# An antibody against a MoaD/ThiS family protein

The surface this antibody covers combines hydrophobic strand residues, charged side chains and a glycine-rich tail. It belongs to a MoaD/ThiS family protein from a Thorarchaeota archaeon. All structures and binding effects here are computed, not measured.

Target: MRVQVKLYATLREYAAPDNEIGASFEVQLIGNALEDLFKQLGFGMERAKIVMINGGSVVDLSTQLNEDDLVLIFPPVGGGVV

Starting antibody Fv: VH: QVQLQHSGGGLEQPGGSLRISCAASGFTVSDYYMSWVRQAPGKGLQWVSTISDDGSHTHYADSVRGRFTVSRDTSKNMVYLQMNSLRVEDTALYYCVKEEDNDAFWGQGTLVTVSS VL: DIQMTQSPATLSVSPGETVTLSCRASQSIFFMVAWYRHKAGQAPMILVSGANKRASGAPARFSGSGYGTEFTLTITSLQSEDFAVYYCLQLLEFPFTFGQGTKVEVK

Modelled complex:
Amino acid sequence: MRVQVKLYATLREYAAPDNEIGASFEVQLIGNALEDLFKQLGFGMERAKIVMINGGSVVDLSTQLNEDDLVLIFPPVGGGVV
Amino acid sequence: QVQLQHSGGGLEQPGGSLRISCAASGFTVSDYYMSWVRQAPGKGLQWVSTISDDGSHTHYADSVRGRFTVSRDTSKNMVYLQMNSLRVEDTALYYCVKEEDNDAFWGQGTLVTVSS
Amino acid sequence: DIQMTQSPATLSVSPGETVTLSCRASQSIFFMVAWYRHKAGQAPMILVSGANKRASGAPARFSGSGYGTEFTLTITSLQSEDFAVYYCLQLLEFPFTFGQGTKVEVK
């Protein structure tokens, strides 16, 4: 399935190489869960402070994604992990 | 107890180079994003540069990109800012900052003066 | 780049007063804002992050509010160490940008 992803601040390190600041990028997702998206982006939940799907906050990695969902992912404030 | 000790500030001429340093204690620099922020005389705070926790990504303000390089030495627990092609407008008090979720810790700063 | 605009530029107040400082972002930054106090001769001190989360070393008299483009910092019962310059900082996108500052001075 296809989803649209926006990564903010320090998480843009994991965006597609040609992704512009402020732009979403398309992910051809293998699977259908938020957990599958994190695996495919190459970072774990610990680097994501908040996840929004179509404007609603979620925290459950088993949350199902649908075709053309917009997924916003925000890092911890200050960009830190651990 | 987190501490950030600055060194390497001083007087340089335009076009010169200087490396400023930040020695960390109470934490490991490779566990955190580290930033440089500066304040020119009579001006506000300006973000300059950030280095990621694993050191693989660096970010720069447009005014310093291509002239300044942020780096670190994890064996010495140090963060550096190499400043090349210095300009008068780079004159500022430079702060090293430890970034974390919901917090940030600042050193006392080191003064860099660029004048002809 | 995201611009941060603070108001007022200067605020003259007496100790013990409650004050509110404002910060406006040129585009939505959601909650990705921090507030700093900067006293002359000292390092800047973070007070609030994530719009409303008080930093671990910040006194309880500091509180933050806002979402999107409009943010406030409230200082209840102003103390002598609170006469300083205050900055907001957006942390949504590089380059990170500070507001121009609000100077809080004794009346």

Residues are numbered sequentially along each chain, and those without a heavy-chain or light-chain label are the target's. Each step modifies the template, the best design so far.

## Step 1: heavy-chain D101Q

Heavy-chain D101 forms a salt bridge with K49, packs against K49 and P76, and hydrogen-bonds to the V77 backbone. What does a neutral amide do here?

Predicted affinity decreases. Glutamine keeps only the P76 contact, suggesting that the charge pairing and hydrogen bond matter.

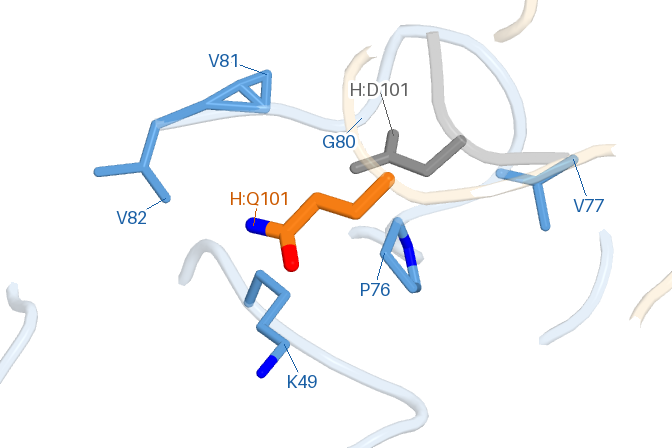
Heavy-chain D101Q near K49, P76 and V77, with the old side chain gray, the new one orange and target residues blue. Only one of the repeated predictions is pictured each time, with dashes for its possible hydrogen bonds; the text counts only contacts that most of the models share.

## Step 2: heavy-chain D31W, light-chain S49H and L92V

Heavy-chain D31 grazes V81, and light-chain S49 meets V77. Light-chain L92 lies against Y8 and F74, its backbone bonded to that of A9. How does replacing all three fare?

The variant scores below the template and cannot be placed reliably. Histidine may crowd V77, or valine may fall short of the aromatic rings.

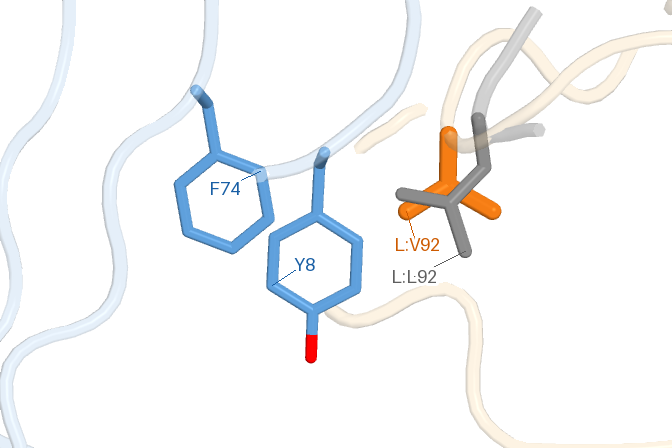
Light-chain L92V beside Y8 and F74.

## Step 3: heavy-chain D31W

Heavy-chain D31, in CDR-H1, only brushes V81. What does tryptophan do alone?

Computed binding is about unchanged, and the template stays. The ring finds no lasting partner, and light-chain F30 loses contact with Y8. This points to the light-chain substitutions as the likelier trouble in step 2.

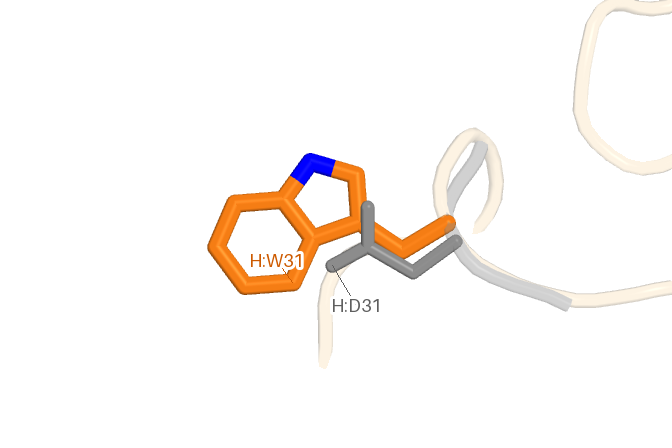
Heavy-chain D31W, with no target residue close enough to draw.

## Step 4: heavy-chain Y33K

Heavy-chain Y33 rests against T10 and G79 and hydrogen-bonds to E13. Can lysine serve beside that acid?

The substitution is expected to hurt. Lysine touches V82 instead of pairing with E13. New contacts elsewhere with G79, G80 and V81 apparently cannot make up for the tyrosine.

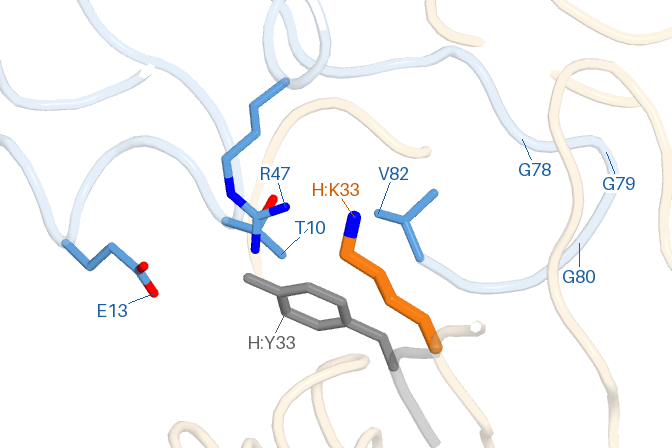
Heavy-chain Y33K with T10, E13, G79 and V82.

## Step 5: heavy-chain H57Y, E99D and E100D

In the heavy chain, H57 touches and hydrogen-bonds to E13, E99 meets G78, and E100 skims the tail. What follows from a larger ring and two shorter acids?

Computed binding goes down. The aspartates make similar contacts, while tyrosine touches E13 without the hydrogen bond. That loss is a plausible cause, though not isolated.

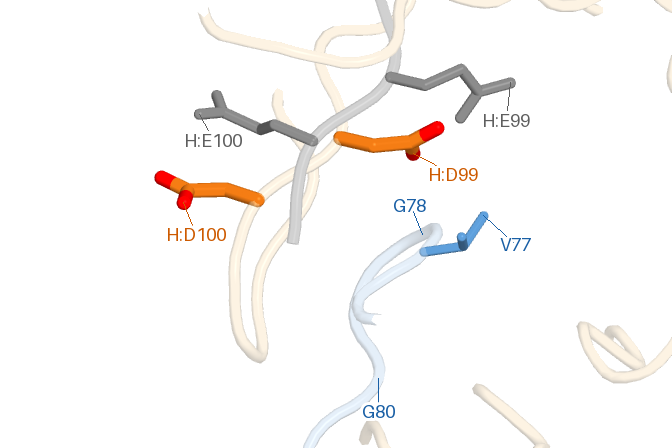
Heavy-chain E99D and E100D near V77, G78 and G80.

## Step 6: heavy-chain Y33G

What happens without the heavy-chain Y33 side chain, which spans T10, E13 and G79?

The design is less likely to bind, by the model. Glycine merely grazes V81. Heavy-chain D54 gains a salt bridge with R47, and heavy-chain D103 a backbone bond with G79, but tyrosine's contacts seem worth more.

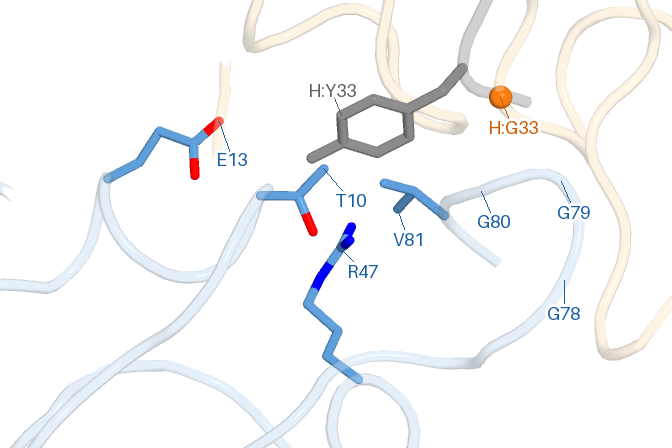
Heavy-chain Y33G with T10, E13, G79 and V81.

## Step 7: heavy-chain D53I, light-chain E93Q and F94D

Heavy-chain D53 pairs with R47. In CDR-L3, light-chain E93 touches I21, and light-chain F94 covers A9 and T10. What does redistributing the charges do?

Predicted affinity decreases sharply, and no dependable binding mode emerges. Isoleucine cannot form a salt bridge, and aspartate puts charge where a ring packed. Either could contribute.

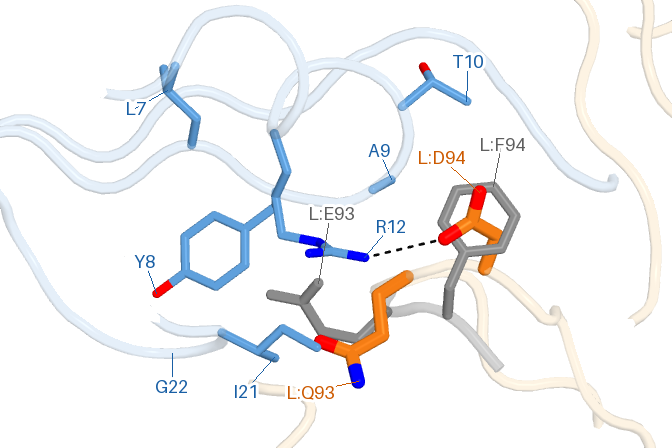
Light-chain E93Q and F94D near A9, T10 and I21.

## Step 8: heavy-chain D31N, light-chain G50T and L91Y

These positions make only glancing contacts: heavy-chain D31 with V81, light-chain G50 with V77, and light-chain L91 with A9, V77 and G78. How does the trio fare?

It scores above the template and replaces it, carrying all three substitutions forward. Tyrosine packs against V77, threonine brushes K49 and I50, and asparagine has no steady partner. Light-chain M32 leaves V77, while light-chain F31 gains M52 and heavy-chain Y33 gains G80. Better packing around the tail may explain the gain, but no single substitution can be credited.

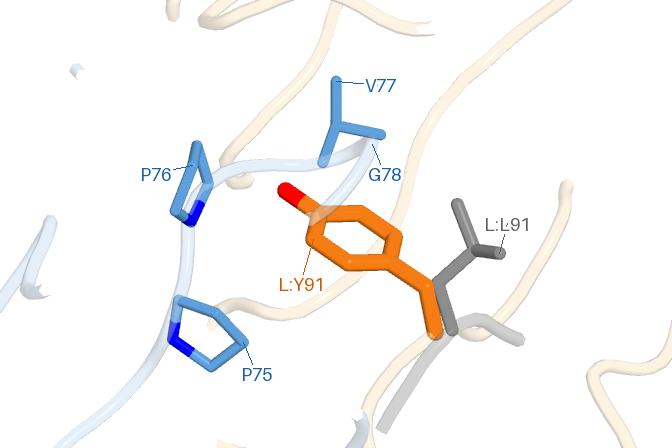
Light-chain L91Y beside P75, P76, V77 and G78.

## Step 9: heavy-chain S52Q, N102D and D103P

In the heavy chain, S52 lies at the edge of E13, N102 hydrogen-bonds to K49, and D103 grazes V77. What is the combined effect?

Computed binding goes down steeply. The antibody shifts, and glutamine reaches T10 and bonds to E13, but heavy-chain Y33 loses E13, G79 and G80, bonding to R47 instead. Heavy-chain D54 nears the like-charged E13, and both new CDR-H3 residues lack stable contacts. Glutamine may displace the tyrosine, or proline may distort its own loop.

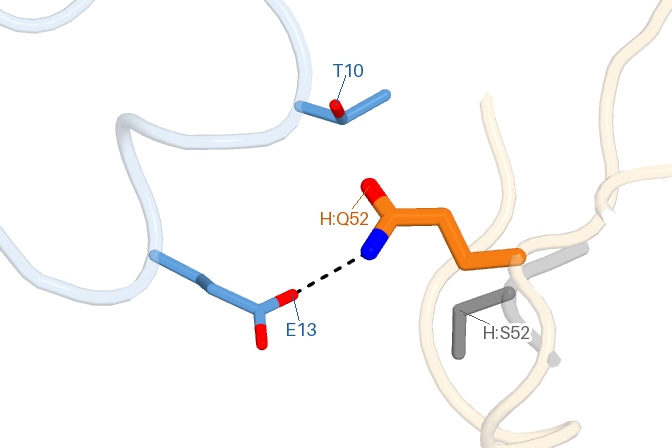
Heavy-chain S52Q beside T10 and E13.

## Step 10: heavy-chain D53E, light-chain M32S and Y91G

Heavy-chain D53 pairs with R47, light-chain M32 covers F74 and P75, and light-chain Y91 meets V77. What comes of one longer and two smaller residues?

The variant scores far below the template. The salt bridge survives, but serine and glycine hardly reach the target. The antibody shifts, and heavy-chain Y33 again trades E13, G79 and G80 for R47. Lost hydrophobic packing is a likely contributor.

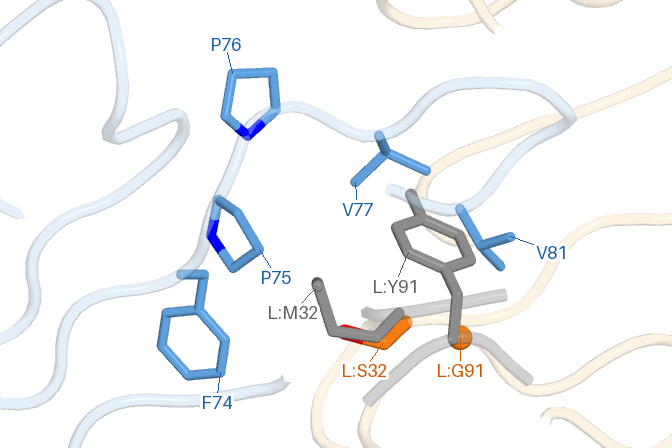
Light-chain Y91G and M32S near F74, P75 and V77.

## Step 11: heavy-chain E100F, light-chain F30K and M32V

Heavy-chain E100 shares a backbone hydrogen bond with G78. Light-chain F30 lies against Y8, L72 and F74, and light-chain M32 against F74 and P75. How does the target receive these replacements?

The design is much less likely to bind, by the model, and its placement is uncertain. Charged lysine and short valine probably suit this hydrophobic patch poorly, though the added phenylalanine may also interfere.

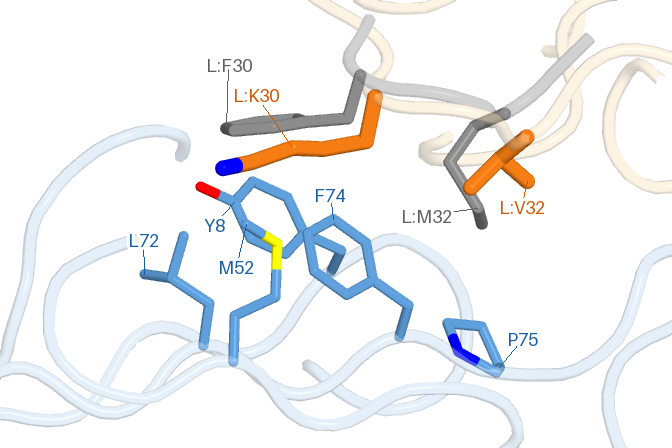
Light-chain F30K and M32V, overlaid on the template's pose, near Y8, L72, F74 and P75.

## Step 12: heavy-chain Y33L

Heavy-chain Y33 now contacts T10 and G78 through G80, and bonds to E13. Is leucine an equivalent?

Predicted affinity decreases greatly. Leucine keeps only G78 and G79, and heavy-chain D54 comes close to E13, which should repel it. Like lysine and glycine, leucine loses both the T10 contact and the E13 bond, suggesting that ring and hydroxyl work together.

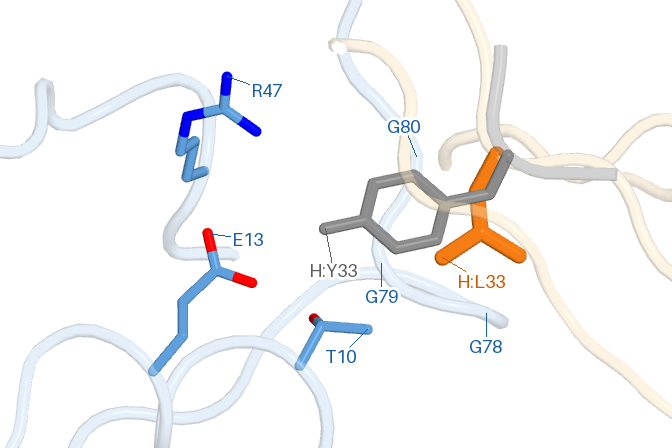
Heavy-chain Y33L with T10, E13, G78 and G79.

## Step 13: heavy-chain E99Y

Heavy-chain E99, in CDR-H3, touches G78. What does an aromatic ring do here?

Computed binding goes up markedly, and this becomes the template. Tyrosine covers both V77 and G78, an uncharged stretch that probably suits a ring better than an acid. Heavy-chain Y33 gains packing with E13, and light-chain T50 with I50. Heavy-chain D101 loses its V77 backbone bond and K49 packing but keeps its salt bridge.

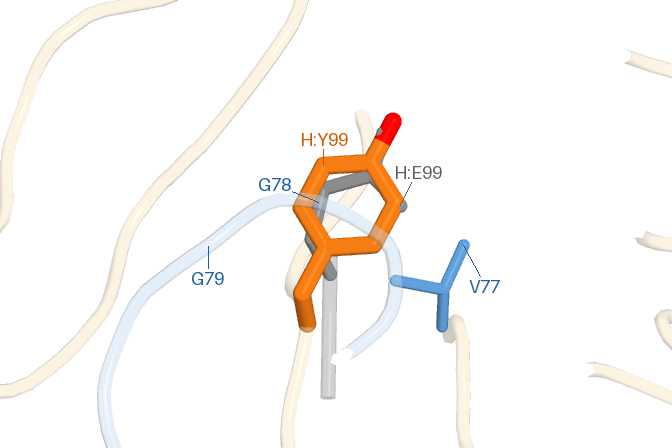
Heavy-chain E99Y beside V77, G78 and G79.

## Step 14: heavy-chain Y33W, D53L and Y99Q

In the heavy chain, Y33 bridges T10, E13 and the tail, D53 pairs with R47, and Y99 covers V77 and G78. What does exchanging them do?

The combination is expected to hurt badly, and the model settles on no trustworthy arrangement. A hydroxyl, a charge and the ring against V77 disappear together, so their shares cannot be separated.

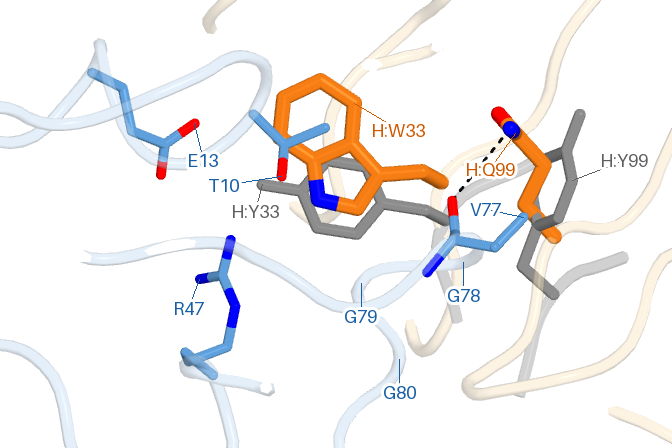
Heavy-chain Y33W and Y99Q near T10, E13, V77 and G78.

## Step 15: heavy-chain D101G, light-chain F30S and F31Q

Heavy-chain D101 pairs with K49, bonds to V81 through the backbone and touches V82. Light-chain F30 covers Y8, L72 and F74, and light-chain F31 meets I50. What do glycine and two polar residues offer?

They score well below the template, with no reliable docking. Removing a salt bridge and two rings probably weakens the hold on both K49 and the hydrophobic strands.

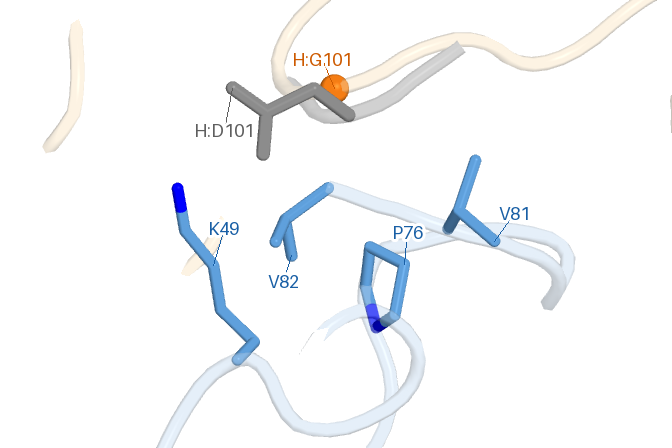
Heavy-chain D101G, overlaid on the template's pose, near K49, P76, V81 and V82.

## The final design

The best design comes from step 13 and carries heavy-chain D31N and E99Y with light-chain G50T and L91Y. Its predicted binding is far above the start's, and its interface is confidently modelled.

Final sequence: VH: QVQLQHSGGGLEQPGGSLRISCAASGFTVSNYYMSWVRQAPGKGLQWVSTISDDGSHTHYADSVRGRFTVSRDTSKNMVYLQMNSLRVEDTALYYCVKYEDNDAFWGQGTLVTVSS VL: DIQMTQSPATLSVSPGETVTLSCRASQSIFFMVAWYRHKAGQAPMILVSTANKRASGAPARFSGSGYGTEFTLTITSLQSEDFAVYYCLQYLEFPFTFGQGTKVEVK

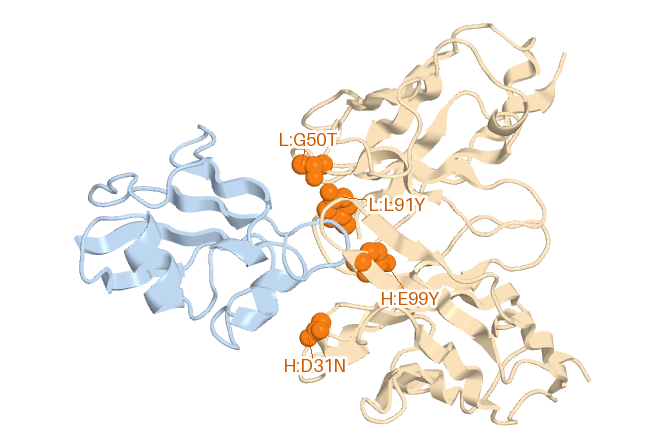
The final complex, with the target pale blue, the binder pale orange and side chains that differ from the start as orange spheres.

## What this target wants

The predictions favor aromatic packing against the tail around V77 and G78, most clearly from tyrosine at heavy-chain 99, with light-chain Y91 also meeting V77. They favor tyrosine at heavy-chain 33 for joining T10, E13 and the glycines, and acids at heavy-chain 101 and 53 opposite K49 and R47. Large hydrophobic side chains at light-chain 30, 31, 32, 92 and 94 cover Y8, A9, I50, L72 and F74. Support for those positions and heavy-chain 53 comes only from contacts and combined substitutions.

The predictions argue against replacing heavy-chain Y33, neutralizing heavy-chain D101, or putting small or charged residues on the hydrophobic patch. Extra bulk at heavy-chain 31, on the rim, brings no predicted gain.